The target is a DUF4440 domain-containing protein.

Target sequence: MPFLSMRCPWRHGLVIVLLFFCAACTRTPPEEAIRAEVAAIQSALAEHDNGGVRARLAADFQGGSSEAPTRLDPAGVRRLLAGYFLRYPHIGVVVTGLTVTPLAHDPTQAWSEASVLLTGAEGLIPETGRIYHVRGLWRQTEGDWRLVRLTWE

Starting minibinder sequence: NSFIEILKNPENRRRFKEFAIRIAEEYFRRLERLEGGSGERREILATLRAAIKILKIVQEVENQ

The two are predicted to dock like this:
Amino acid sequence: MPFLSMRCPWRHGLVIVLLFFCAACTRTPPEEAIRAEVAAIQSALAEHDNGGVRARLAADFQGGSSEAPTRLDPAGVRRLLAGYFLRYPHIGVVVTGLTVTPLAHDPTQAWSEASVLLTGAEGLIPETGRIYHVRGLWRQTEGDWRLVRLTWE
Amino acid sequence: NSFIEILKNPENRRRFKEFAIRIAEEYFRRLERLEGGSGERREILATLRAAIKILKIVQEVENQ
């Protein structure tokens, strides 16, 4: 006579296994995760959320224009965004052509490239009308993707 | 320089036209697949409106 017949833990084990499968099924591919991070940055910029933008940066983040690609660290980004938000109270960020390429030898890192346009409030085009080519390096740590390098031209 | 002044250069007109077409293609596809709330739809529509505005301005400059 099986001792466990009156205690049938397989129903609770089945539920736990199903819950585990559901959690595994919601695991986000690197490309989708990085697209979501880009969207979060766009939203943070539109809301003038300096902290929300910087939360997406790795502690060792470096960025800048192609002529000075390591000029900004996270503190530099904070200062840059403070000035940007003061100058442009009503501005949007449009991202198009986003491609994400995981590193072949390290799936915890990926490149992103996109074209970016800064727009005025309610879809107005800023007078400077520049289209930026933006390239980013992303690193995953403990399931979170963060931006390590950002350059634009 | 104003956006109109930038668009007096034919190469810049081409670049912005192509950019607006890429936006339109990408964001209409996202709109067709949307299952989310009105906030995401509103943002997509605002972006499409910006693309249409760019194309209209490019056309106006070309017709001068």

All structures and binding changes described here came from a computational model that assessed predicted interfaces, and none was measured.

## Trial 1: K53L

Once K53L was made, the predicted interaction with the target was weakened. In the starting design, binder K53 sat on helix 3 and only grazed the target's G123 and L124. Leucine removed the charge and shortened the side chain, and the variant could not be placed reliably on the target. Such light contacts did little to explain the loss. The starting design remained the parent.

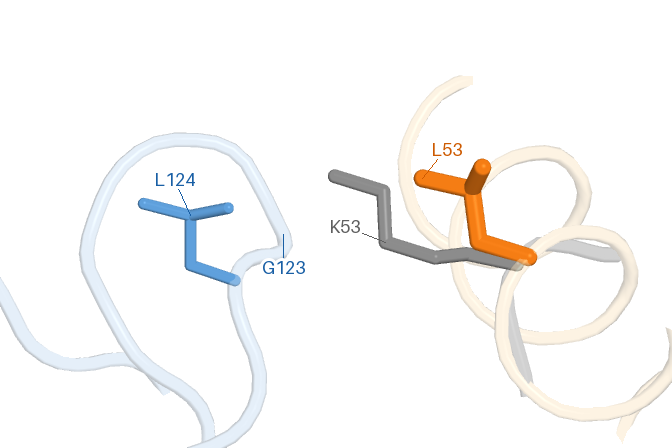
K53L laid onto the parent's pose near target G123 and L124, with the old side chain in gray, the new one in orange and target residues in blue. Here and below, any dashes link polar atoms that lie close in one sampled model; the discussion ignores those that don't recur across predictions.

## Trial 2: A50I

The computed verdict on A50I was a large gain. Binder A50, on helix 3, had hardly reached target G123, whereas isoleucine rested against target L124. Alanine offers only a methyl group, so the larger, branched hydrocarbon probably filled space beside this target loop and buried more nonpolar surface. The variant became the parent.

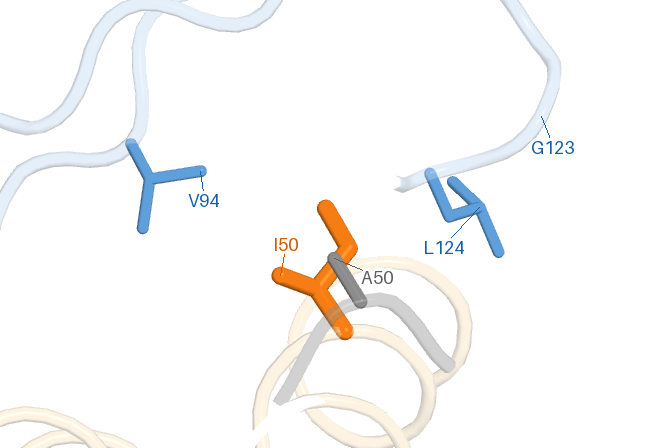
A50I with target V94, G123 and L124.

## Trial 3: R15L and I50W

Swapped into the parent, R15L and I50W severely impaired predicted binding. Binder R15, on helix 2, had brushed target I131, and binder I50 had leaned on target L124. No dependable arrangement emerged for the variant. Tryptophan's broad, rigid ring may have been too much for a space that suited isoleucine, but its effect could not be separated from that of R15L. Neither mutation was kept.

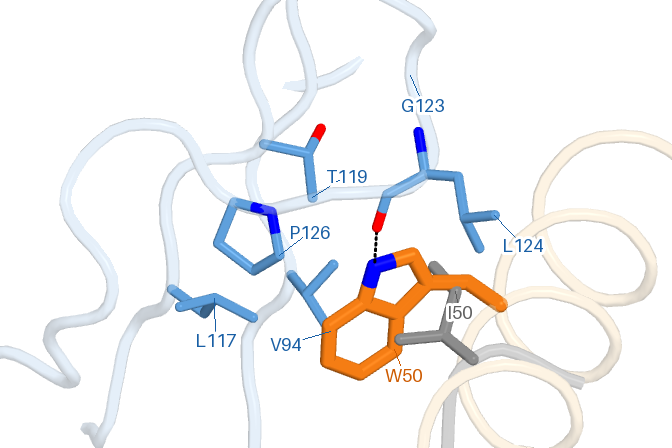
I50W with target V94, L117, T119, G123, L124 and P126.

## Trial 4: R49F

The R49F variant was predicted to bind the target far worse. Although it lay next to I50 on helix 3, binder R49 had made no persistent contact with the target. With an aromatic ring in place of its charged side chain, the binder's position became uncertain. The contacts did not account for this result, and arginine stayed.

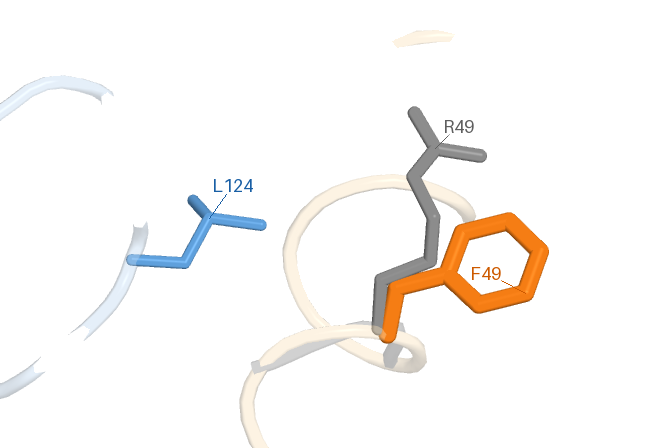
R49F laid onto the parent's pose, with target L124.

## Trial 5: E26N

With E26N in place, the modelled interaction was badly undermined. Binder E26, on helix 2, had lain against target T96 and formed hydrogen bonds to that residue and to the backbone of target G97. Asparagine can also form hydrogen bonds, but it is shorter and uncharged, so it may have failed to reach the same partners. The variant had no well-defined binding mode and was dropped.

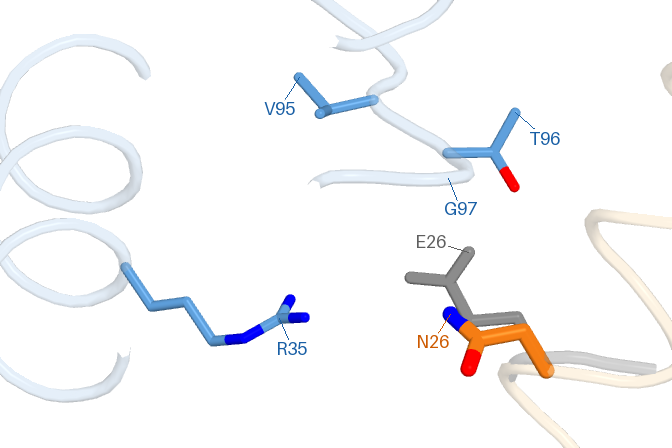
E26N laid onto the parent's pose, with target R35, V95, T96 and G97.

## Trial 6: F16I and F19R

For F16I with F19R, the verdict was a large predicted loss. Both phenylalanines projected from binder helix 2: F16 covered the target's L117, G129, R130 and I131, while F19 covered its V94, T96, S115, L117 and I131. The mutations removed both rings and brought a charge, which is costly to bury, to a largely nonpolar patch. Either change could have explained why the variant found no reliable fit. The parent was unchanged.

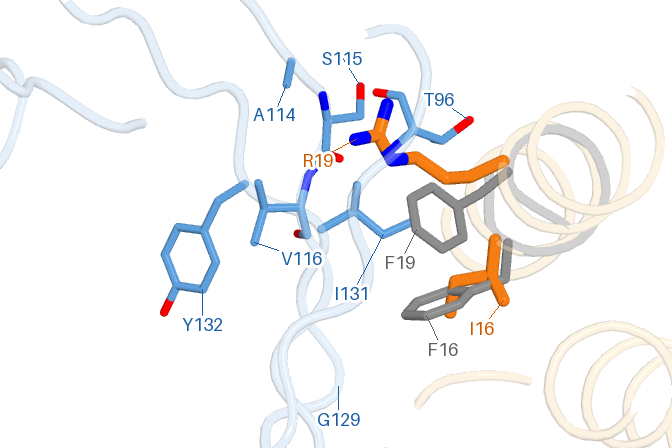
F16I and F19R laid onto the parent's pose, with target T96, A114, S115, V116, G129, I131 and Y132.

## Trial 7: R49V

Introduced into the parent, R49V sharply reduced predicted binding. Again there was no lasting target contact to lose at binder position 49, yet the complex became poorly defined. Both a large and a small hydrophobic residue had now fared badly here. Arginine's charge or its tendency to favor a helix might have mattered, though the contacts could not show this. R49 was retained.

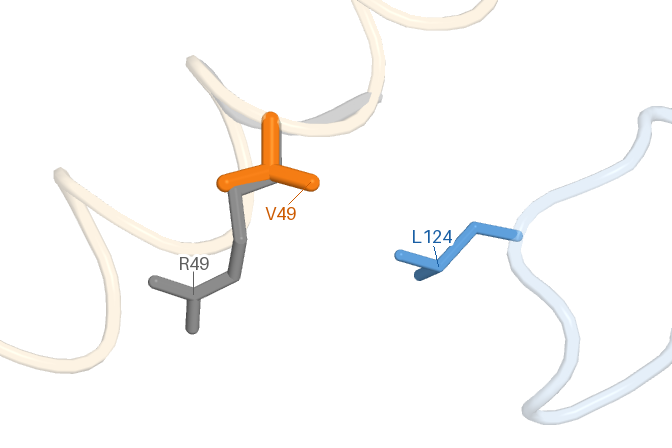
R49V laid onto the parent's pose, with target L124.

## Trial 8: E26V

The E26V variant was expected to bind much less well than the parent. Valine's side chain cannot make the hydrogen bonds that binder E26 had made to target T96 and the G97 backbone, and no trustworthy placement was found. Taken with E26N, this suggested that the site called for a hydrogen-bond acceptor on a sufficiently long side chain, perhaps with a negative charge as well. Glutamate stayed.

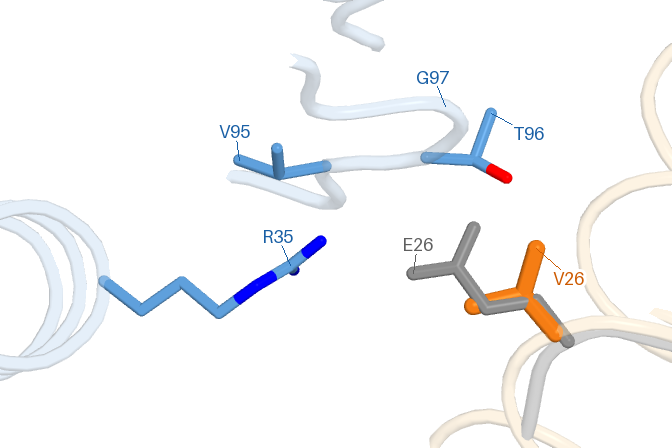
E26V laid onto the parent's pose, with target R35, V95, T96 and G97.

## Trial 9: F19L

Once F19L was made, the computed interaction was greatly weakened. Binder F19 had spanned the target's strand residues V94, T96, S115 and L117 as well as its loop residue I131. Leucine held on to I131 alone, and the binder shifted on the target. Being hydrophobic was apparently not enough here, probably because a flat ring covers a stretch of strand surface that leucine cannot. The mutation was discarded.

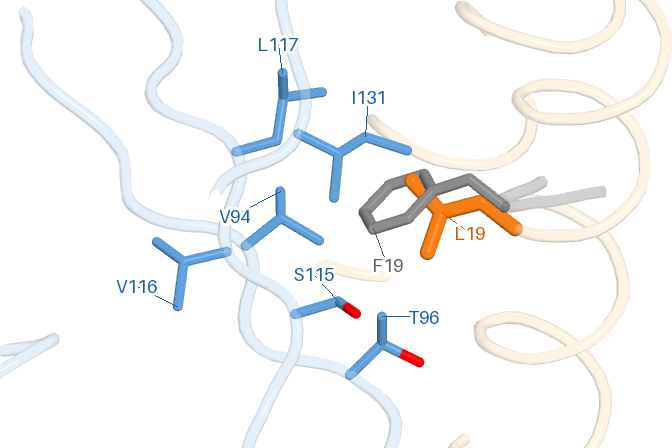
F19L with target V94, T96, S115, V116, L117 and I131.

## Trial 10: F3M

F3M was assessed as a large predicted loss. On binder helix 1, F3 had nestled against I125 and P126 in the target loop, and with methionine the docking became unreliable. Aromatic rings often sit well against proline, so a narrower, more flexible side chain may have been a poor substitute despite being nonpolar. The parent kept F3.

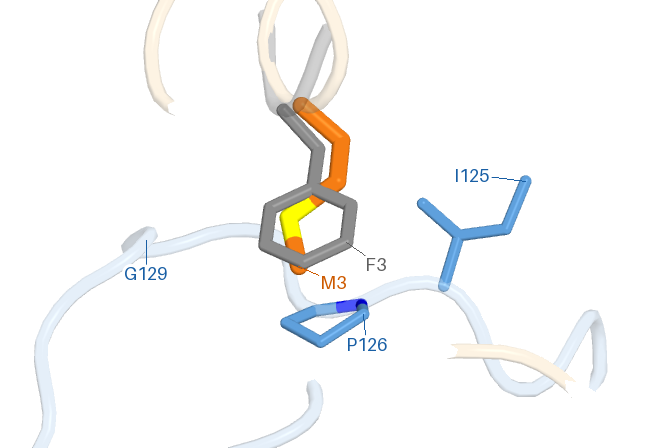
F3M laid onto the parent's pose, with target I125, P126 and G129.

## Trial 11: R15E

Swapped into the parent, R15E boosted predicted binding. Binder R15 had only skimmed target I131, while glutamate settled against it. Isoleucine has no charge to pair with, so this contact probably involved glutamate's methylene groups. The reversal of charge might also have eased repulsion in an arginine-rich stretch of binder helix 2. The new parent carried R15E and A50I.

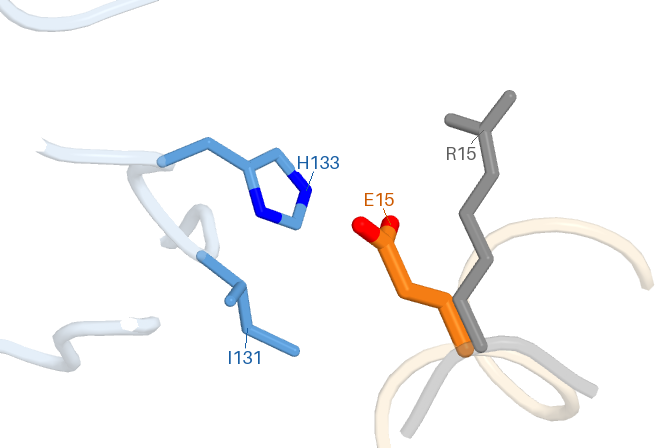
R15E with target I131 and H133.

## Trial 12: E15V and I23V

The variant with E15V and I23V was predicted to bind the target better. On binder helix 2, V15 made only glancing contact with target I131, where glutamate had sat more closely. Binder V23 kept isoleucine's contacts with target V94 and T96 despite being a carbon smaller. The contacts therefore gave no clear reason for the gain, and neither mutation could be credited alone. Both joined A50I in the new parent.

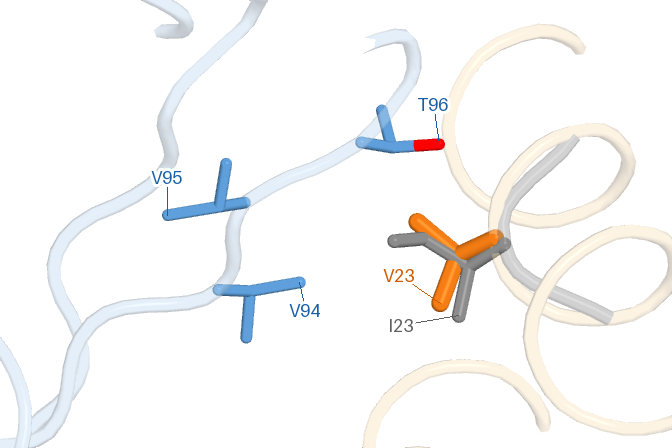
I23V with target V94, V95 and T96.

## Trial 13: F19V

After F19V was made, the modelled interaction was far weaker. In the parent, binder F19 still lay across target V94, T96, S115, L117 and I131, but the valine variant could not be positioned with any certainty. Valine is even smaller than the leucine tried earlier, so the result supported the idea that this surface needed a broad side chain. F19 was retained.

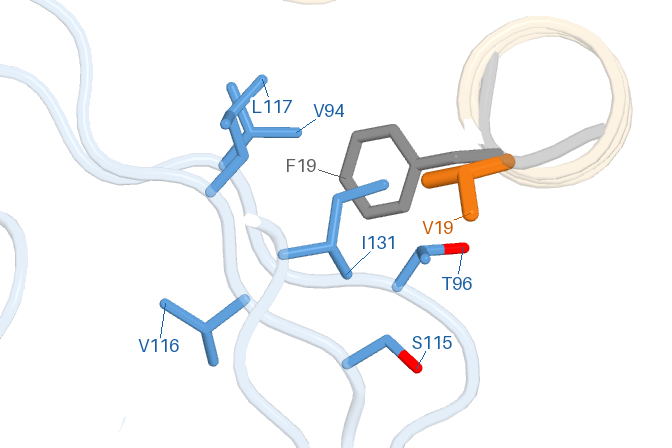
F19V laid onto the parent's pose, with target V94, T96, S115, V116, L117 and I131.

## Trial 14: T47V

The verdict on T47V was a large computed loss. Binder T47, on helix 3, had touched target V94 only lightly. Valine has nearly the same shape, with a methyl in place of the hydroxyl, yet it left the binding mode unresolved. This hinted at a role for threonine's polar group, although no hydrogen bond to the target explained it. The parent stood.

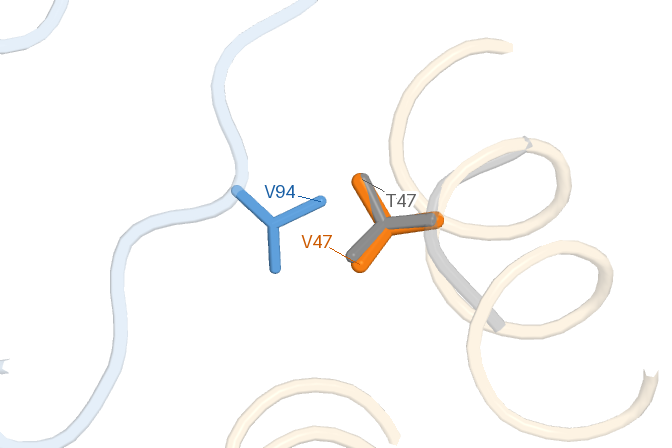
T47V laid onto the parent's pose, with target V94.

## Trial 15: S2Y and F16L

Introduced together, S2Y and F16L strongly impaired predicted binding. Binder S2, at the start of helix 1, had faint contact with target P126 and E127, while binder F16 pressed against target L117, G129, R130 and I131. The variant yielded no convincing complex. Losing the ring at position 16 was a plausible cause, but a bulky tyrosine beside the target loop could also have contributed. Both mutations were dropped.

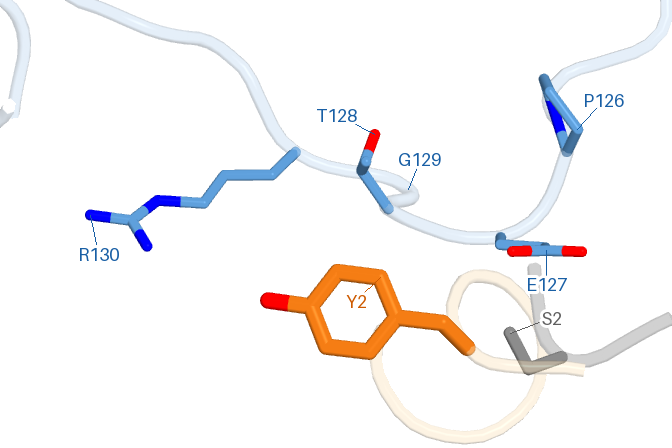
S2Y laid onto the parent's pose, with target P126, E127, T128, G129 and R130.

## Trial 16: F16V

The F16V variant was predicted to bind far more weakly. Here binder position 16 changed alone, and that was enough to put the binder's placement in doubt. Valine probably could not stretch from target L117 to the loop at G129, R130 and I131. Glycine leaves its backbone exposed, which may have made target G129 a good resting place for a flat ring. The parent kept F16.

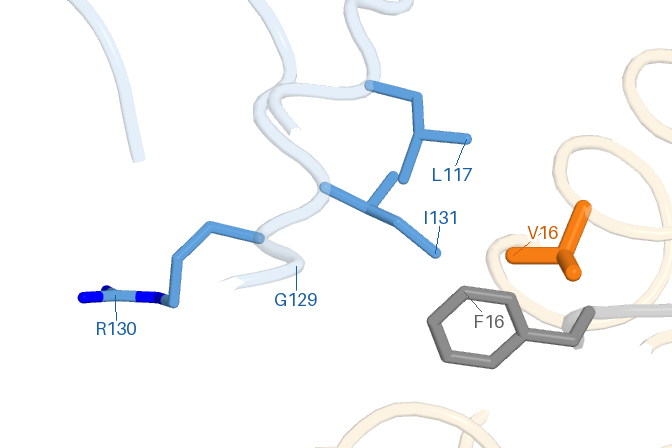
F16V with target L117, G129, R130 and I131.

## Trial 17: E43F and K53S

Once E43F and K53S were made, the predicted interaction was weakened. On binder helix 3, E43 had lacked a regular partner, whereas phenylalanine reached target Q42. Binder K53 had donated a hydrogen bond to the backbone of target E122, and the shorter serine bonded to the backbone of target L124 instead. Binder F3 and I54 also gained contact with target P126.

The added contacts thus did not amount to a better design. Losing lysine's long, charged side chain would fit the result for K53L, but E43F could equally have been responsible. Neither mutation was carried forward.

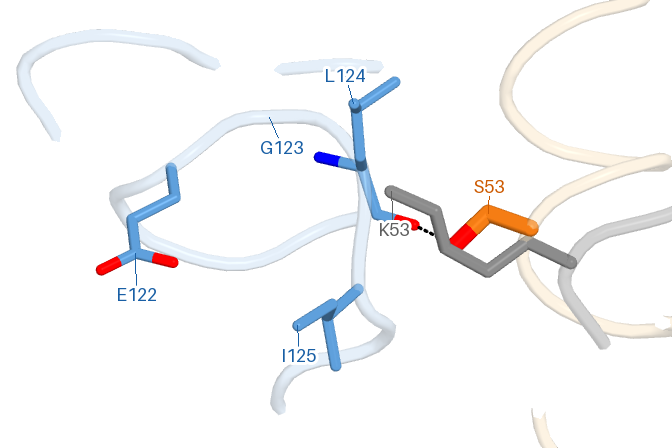
K53S with target E122, G123, L124 and I125.

## Trial 18: I6M and T47I

I6M with T47I came out as a large predicted loss. Binder I6, on helix 1, had rested on target G129, and binder T47 had just reached target V94. In the variant the binder moved, and neither new side chain maintained contact with the target. As in T47V, a hydroxyl had given way to hydrocarbon, but the loss of isoleucine's fit against the loop might have mattered too. The parent was unchanged.

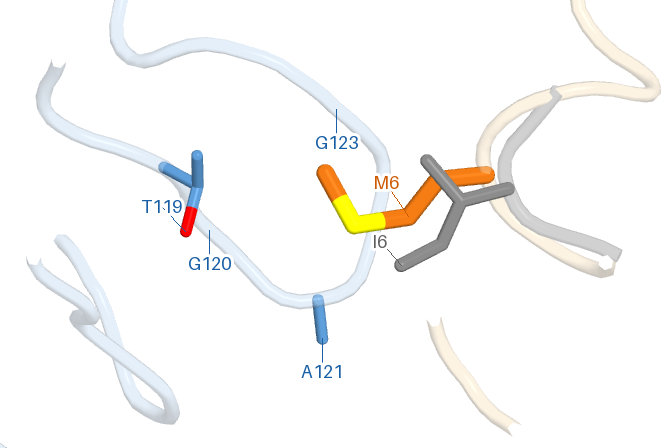
I6M, with the parent binder laid onto the variant's pose and target T119, G120, A121 and G123 drawn.

## Trial 19: F16W and E43D

Swapped into the parent, F16W and E43D greatly reduced modelled binding. Binder F16 had fitted against target L117, G129, R130 and I131, while binder E43 had no consistent target contact. The variant's orientation could not be established. Tryptophan may have been too large despite being aromatic, and aspartate, which favors helices less than glutamate, may have unsettled helix 3. The trial did not separate these possibilities, and both mutations were discarded.

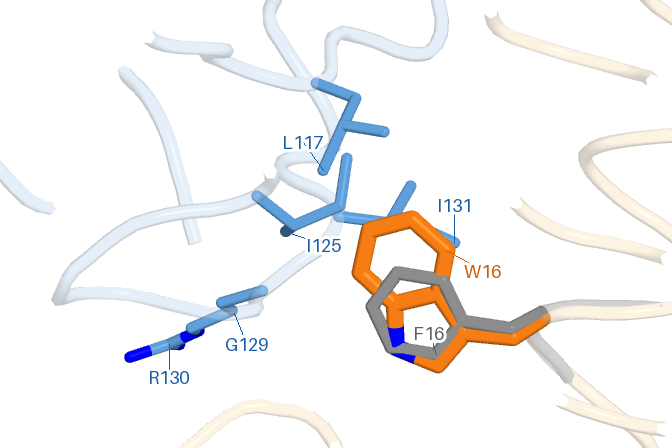
F16W laid onto the parent's pose, with target L117, I125, G129, R130 and I131.

## The final design and what the predictions favored

The best design was the parent established in trial 12. It differed from the start by R15V, I23V and A50I, was predicted to bind far better, and had a confidently modelled interface.

Final sequence: NSFIEILKNPENRRVFKEFAIRVAEEYFRRLERLEGGSGERREILATLRIAIKILKIVQEVENQ

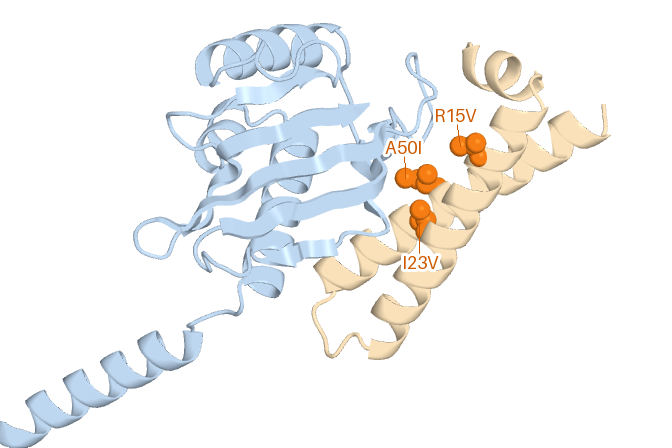
The whole final complex, with the target in pale blue, the binder in pale orange and the side chains that differ from the start as orange spheres.

The predictions favored a binder that covered both the target's strand surface and the neighboring loop. On binder helix 2, this meant phenylalanines at positions 16 and 19, which shared target L117 and I131, with F16 extending along the loop and F19 across the strands. Valine was sufficient at binder position 23, against target V94 and T96, and was favored in combination with valine at position 15. Polar contacts completed this helix: binder E26 formed hydrogen bonds to target T96 and the G97 backbone, and binder Y27, which was never varied, bonded to the backbone of target V95.

On binder helix 3, the clearest benefit came from a medium-sized hydrophobic residue at position 50, where isoleucine finally lay against target V94, T119 and G123. The target loop was also held by the long side chain of binder K53, bonded to the backbone of target E122, by binder F3 and I54 against target I125, and by binder I6 against target G129.

The predictions argued against replacing the binder's rings at positions 3, 16 and 19 with aliphatic side chains, exchanging E26 for a shorter neutral residue, or putting hydrophobic residues in place of T47, R49 or K53. Tryptophan at position 16 or 50 also looked unfavorable, though each was tried only alongside another mutation. Overall, they favored nonpolar side chains sized to the surface they covered, with the polar residues at binder positions 26, 47, 49 and 53 left in place.